Scientist: The target is RNA exonuclease 4 from Magnoliopsida, possibly a single domain of it: MADQLKNSKKQFQLNPNWAQLREQLSSNGFQKQRSNPSETENPNSILGKRKSRSSDDSGDAPPNPLIPTSSDSSVTDVIGMDCEMVGVSSVGNRSALGRVTLVNQWGNVIYDEYVRPVERVVDFRTKISGIRPQHLKKAKDFRVVQKEVAELIKGRILVGHALRNDFKALLLGHQKQDIRDTSEYKHFLREGRSRALRNLATEVLGVEIQNGEHCPIEDARAAMMLYLKHRKEWEKSIKDFARLKEKQKKRKPKKKKRSLRRPAPE

The starting minibinder is: MKTVELKFKDENGDDVKLIFNLDDKGEILESVTLEKNGKSMQLYVFMEQVELDDDEEFEDLIEMVEDAFVVFDKENS

Colleague: All structures and outcomes here are computed predictions, with no experimental check.

Scientist: Which way does affinity move with p.Ala68Gly?

Colleague: Sharply downward, in the prediction. Ala68, in the binder's second helix, only grazes the target's Leu171, yet the variant has no reliable docking position. Glycine favors helices much less than alanine does, so it may unsettle this one.

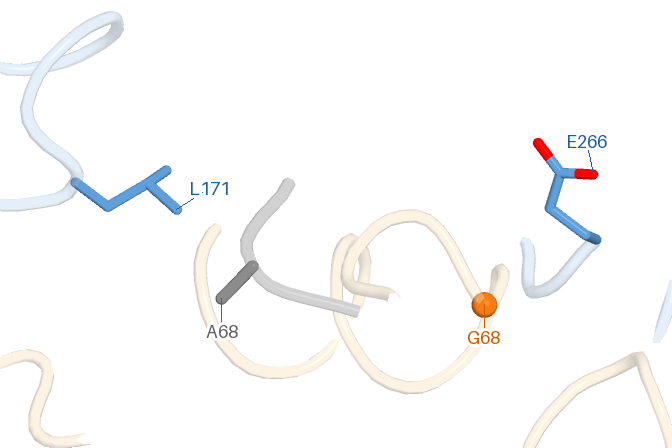
Binder p.Ala68Gly overlaid on the earlier pose near target Leu171 and Glu266, with the old side chain gray, the new orange and target residues blue. The close-ups each come from a single predicted structure, whose polar contacts are dashed; the discussion ignores those that don't recur across predictions.

Scientist: Does p.Leu52Gln leave binding intact?

Colleague: Yes, predicted binding is essentially untouched. Leu52, in the binder's first helix, rests against the target's Leu25 and Phe30, and its backbone hydrogen-bonds to target Arg22. Glutamine gives up the packing but keeps the bond, suggesting that this side chain matters little here. With no gain, we keep the starting design.

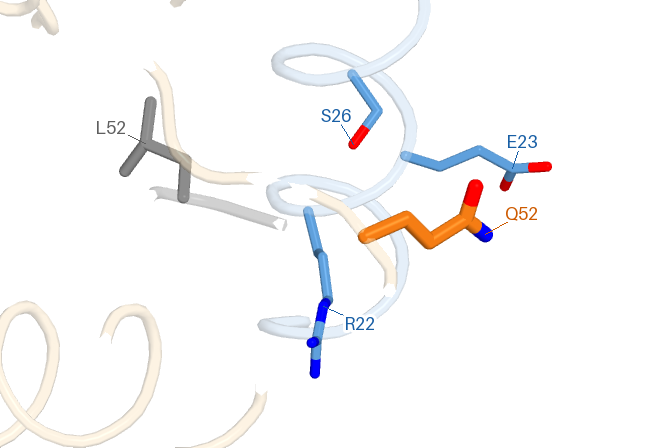
Binder p.Leu52Gln near target Arg22, Glu23 and Ser26, with the old binder overlaid on the new pose.

Scientist: Does p.Glu51Phe make the binder stickier?

Colleague: No, it is predicted to be far less sticky. Glu51, also in the first helix, just brushes the target's Lys176, and with phenylalanine no dependable complex emerges. An acid may suit that positive neighborhood better than a bulky ring, though so light a contact hardly explains the loss.

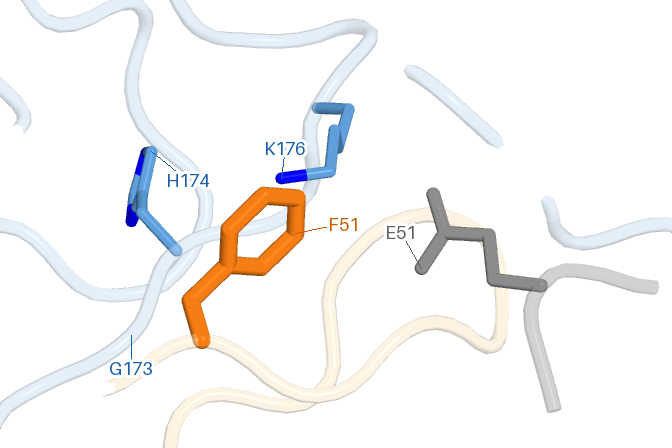
Binder p.Glu51Phe overlaid on the earlier pose near target Gly173, His174 and Lys176.

Scientist: If p.Val45Tyr + p.Phe46Tyr were the only difference from the running best, would binding stay the same?

Colleague: No, it is expected to fall steeply. The binder's loop residue Val45 and strand residue Phe46 pair backbone to backbone with the target's His174 and Gln175, respectively, and Phe46 also lies against target Lys154 and His174. The variant finds no convincing placement. Added bulk might disrupt this close pairing, but neither tyrosine can be singled out.

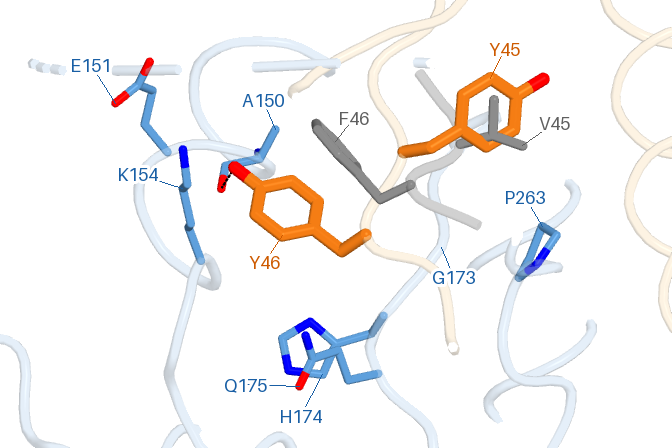
Binder p.Val45Tyr + p.Phe46Tyr near target Lys154, Gly173, His174 and Gln175.

Scientist: Compared with the running best, does p.Val50Glu improve binding?

Colleague: Yes, predicted binding improves greatly, making this the new running best. Val50, in the binder's first helix, leans on the target's Lys249, while Glu50 has no consistent partner. The binder repositions: its Glu27 forms a salt bridge with target Lys249, and its Val4 and Leu22 reach target Leu21 and Leu25. Some contacts go, including binder Glu57's bridge to target Lys176. Negative charge may suit this lysine-rich area, but the benefit appears indirect.

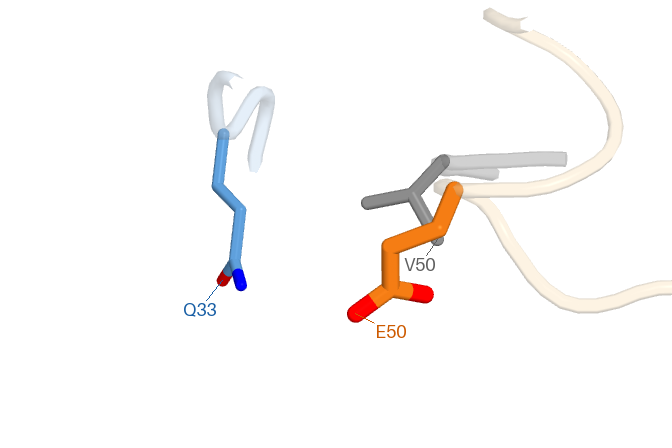
Binder p.Val50Glu near target Gln33, with the old binder overlaid on the new pose.

Scientist: In which direction does p.Met64Leu take affinity?

Colleague: Downward, as modelled. Met64, in the binder's second helix, lies against the target's Lys168 and Leu171, and leucine keeps only Leu171. The pose shifts, and binder Leu43 and Phe46 lose their packing with target Leu171 and Gly173. Methionine's longer, flexible chain probably fits this surface better than a branched one.

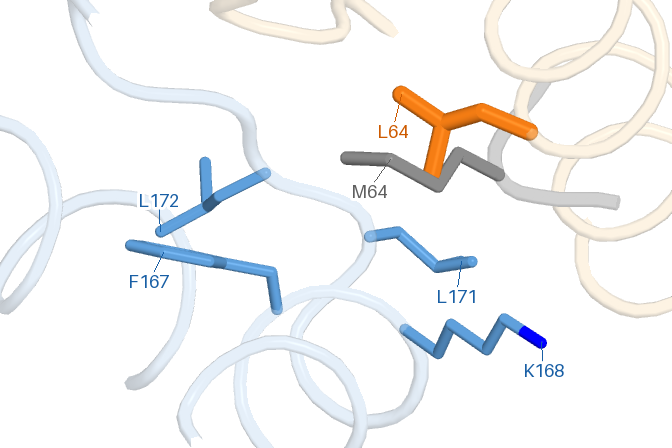
Binder p.Met64Leu near target Phe167, Lys168, Leu171 and Leu172.

Scientist: Does binding survive p.Leu22Phe + p.Glu66Asp?

Colleague: Yes, and it is predicted to improve, so both substitutions join the running best. In the binder's second strand, Phe22 meets the target's Leu25 as leucine did. In the second helix, Glu66 has no lasting contact, whereas Asp66 nestles against target Phe12 and Gln13 and hydrogen-bonds to the backbone of Gln13 and Leu14. Binder Phe20 also gains target Leu25. The shorter acid plausibly sits at the right distance from that loop, but the two substitutions' contributions cannot be separated.

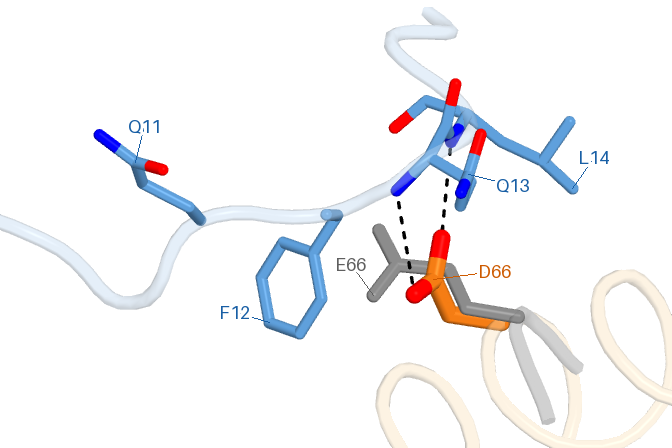
Binder p.Glu66Asp near target Gln11, Phe12, Gln13 and Leu14.

Scientist: Is the binder any stickier with p.Gln42Met?

Colleague: No, less sticky by prediction. Neither side chain at this position in the binder's fourth strand keeps a contact with the target. Elsewhere, binder Phe58 loses target Trp18, and binder Asp67 loses its salt bridge to target Arg94. Local contacts do not explain those distant changes.

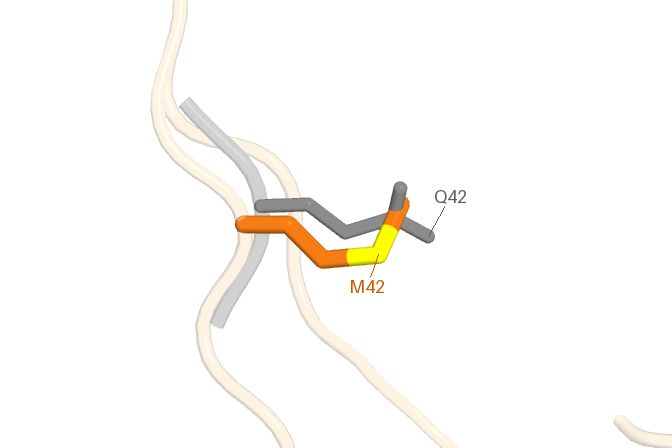
Binder p.Gln42Met, with no target residue close enough to be drawn.

Scientist: With p.Phe69Ala + p.Val70Glu as the only difference, would binding remain the same?

Colleague: No, computed binding drops heavily. Both sit in the binder's second helix. Phe69 covers the target's Gln13 and Leu14, a contact alanine loses. Val70 touches target Glu119, while Glu70 instead forms a salt bridge with target Arg94. Meanwhile, binder Asp67 loses its bridge to that arginine, and binder Asp60 its bridge to target Lys168. Either the missing ring or the added charge could be responsible.

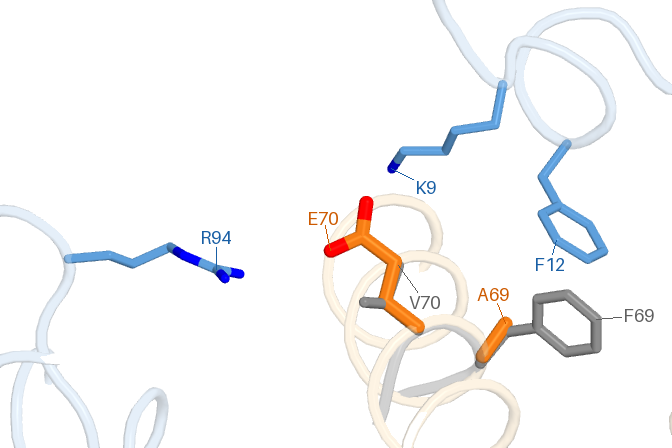
Binder p.Phe69Ala + p.Val70Glu near target Lys9, Phe12 and Arg94, with the old binder overlaid on the new pose.

Scientist: Against the running best, does p.Leu18Glu bind better?

Colleague: No, predicted binding declines. Leu18, in the binder's second strand, lightly touches the target's Trp18, and glutamate holds no stable contact. The pose moves, separating binder Phe20 from target Leu25 and breaking binder Asp54's backbone bond to target Arg22. A charge is probably unwelcome beside this hydrophobic patch.

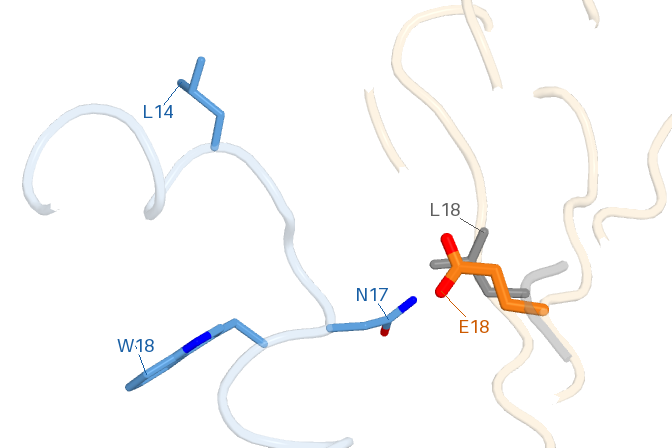
Binder p.Leu18Glu near target Leu14, Asn17 and Trp18.

Scientist: Where does affinity go with p.Leu43Pro + p.Gln49Ala?

Colleague: Far downward, according to the prediction. Leu43, in the binder's fourth strand, sits against the target's Leu171, and Gln49, in the first helix, hydrogen-bonds to the backbone of target Leu25. The variant yields no trustworthy pose. Proline can distort a strand and alanine cannot make a side-chain hydrogen bond, so either could contribute.

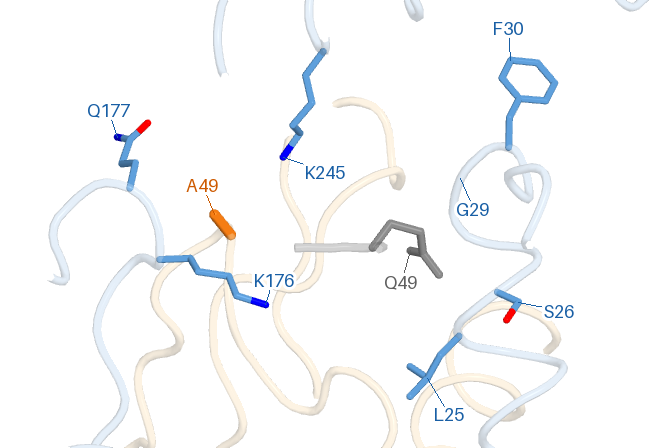
Binder p.Gln49Ala overlaid on the earlier pose near target Leu25, Ser26, Gly29 and Phe30.

Scientist: Does p.Val70Glu alone leave binding intact?

Colleague: No, it severely impairs predicted binding. Valine's contact with the target's Glu119 disappears, and this time Glu70 finds no regular partner. The binder shifts, and its Phe20, Phe46 and Asp60 lose their packing with target Leu25, Gln175 and Lys168, respectively. Repulsion from Glu119 could explain both variants carrying Glu70. This substitution is enough for a large loss, leaving the cost of p.Phe69Ala unknown.

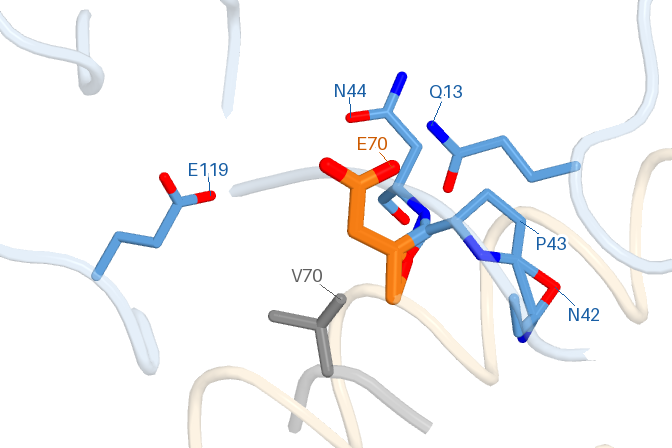
Binder p.Val70Glu near target Gln13, Asn42, Pro43, Asn44 and Glu119.

Scientist: Does p.Phe20Tyr + p.Asp55Asn make it stickier?

Colleague: No, much less sticky, as computed. Phe20, in the binder's second strand, spans the target's Leu21 and Leu25, but tyrosine retains only Leu21. In the second helix, Asp55's salt bridge to target Arg22 becomes a hydrogen bond with asparagine. As the pose changes, binder Val4 and Phe22 also leave target Leu25. A hydroxyl among leucines and a lost charge pair are both plausible causes.

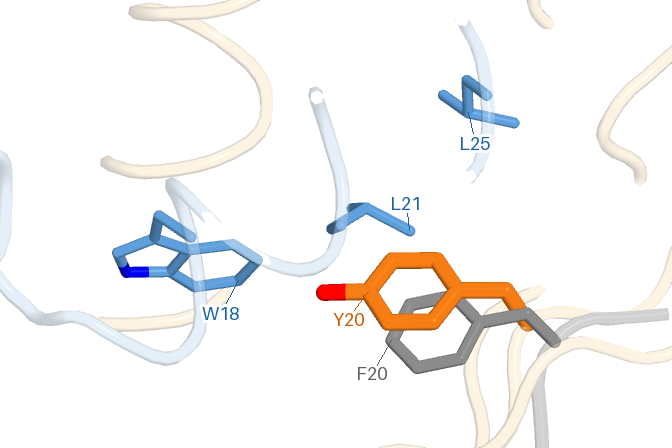
Binder p.Phe20Tyr near target Trp18, Leu21 and Leu25.

Scientist: If only p.Val45Asn + p.Leu52Gln differed from the running best, would binding hold steady?

Colleague: No, a large decrease is predicted. In the running best, binder Val45 skims the target's Gly173 and His174, and binder Leu52 has its backbone bond to target Arg22. The variant has no credible docked arrangement. Since p.Leu52Gln was neutral earlier, suspicion falls on Asn45, although that comparison used the starting design.

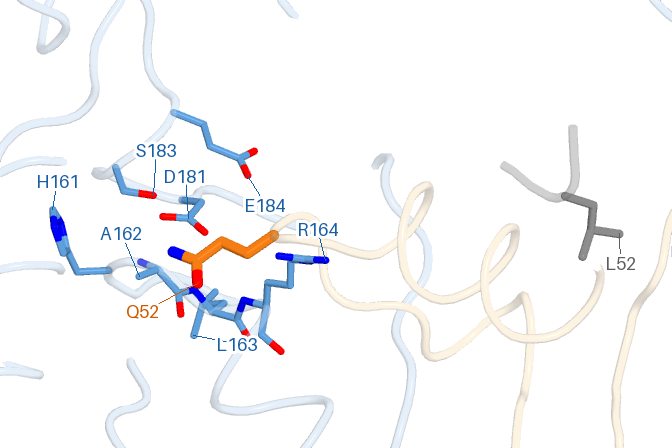
Binder p.Leu52Gln overlaid on the earlier pose near target His161, Leu163, Arg164 and Asp181.

Scientist: Which design is best overall?

Colleague: The one carrying p.Leu22Phe + p.Val50Glu + p.Glu66Asp, with a confidently modelled interface and far better predicted binding than the start: MKTVELKFKDENGDDVKLIFNFDDKGEILESVTLEKNGKSMQLYVFMEQEELDDDEEFEDLIEMVDDAFVVFDKENS

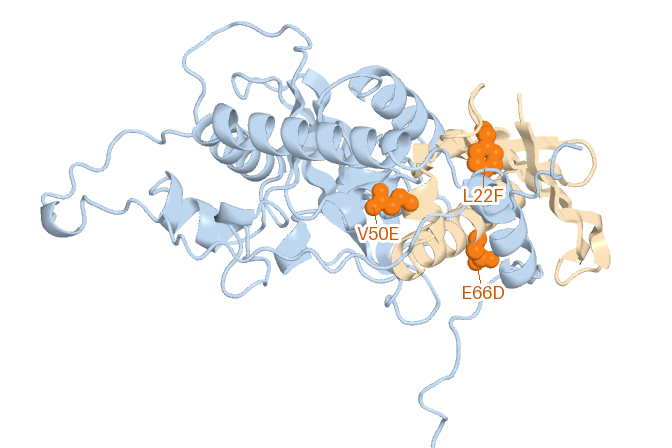
The whole final complex, with the target pale blue, the binder pale orange and side chains that differ from the start as orange spheres.

Scientist: What does this target want from a binder?

Colleague: The predictions favor nonpolar side chains on two target surfaces. Binder Val4, Leu6, Phe20, Phe22, Phe58, Ile62 and Val65 cover the helix bearing target Trp18, Leu21 and Leu25. Binder Leu43 and Met64 meet target Leu171, beside the backbone pairing of binder Tyr44 with target Gly173.

Around these, they favor acids facing positive charges: binder Asp55 with target Arg22, Glu57 with Lys176, Asp60 with Arg164 and Lys168, Asp67 with Arg94, and Glu75 with Arg143. Binder Glu50, the clearest single gain, reaches target Lys245 in the final model, while binder Asp66 bonds to the backbone of target Gln13 and Leu14.

They disfavor glutamate at binder positions 18 and 70, glycine at 68, phenylalanine at 51, leucine at 64 and methionine at 42. Changes at 20, 43, 45, 46, 49, 55 and 69 lower predicted binding in pairs, so their individual costs remain uncertain.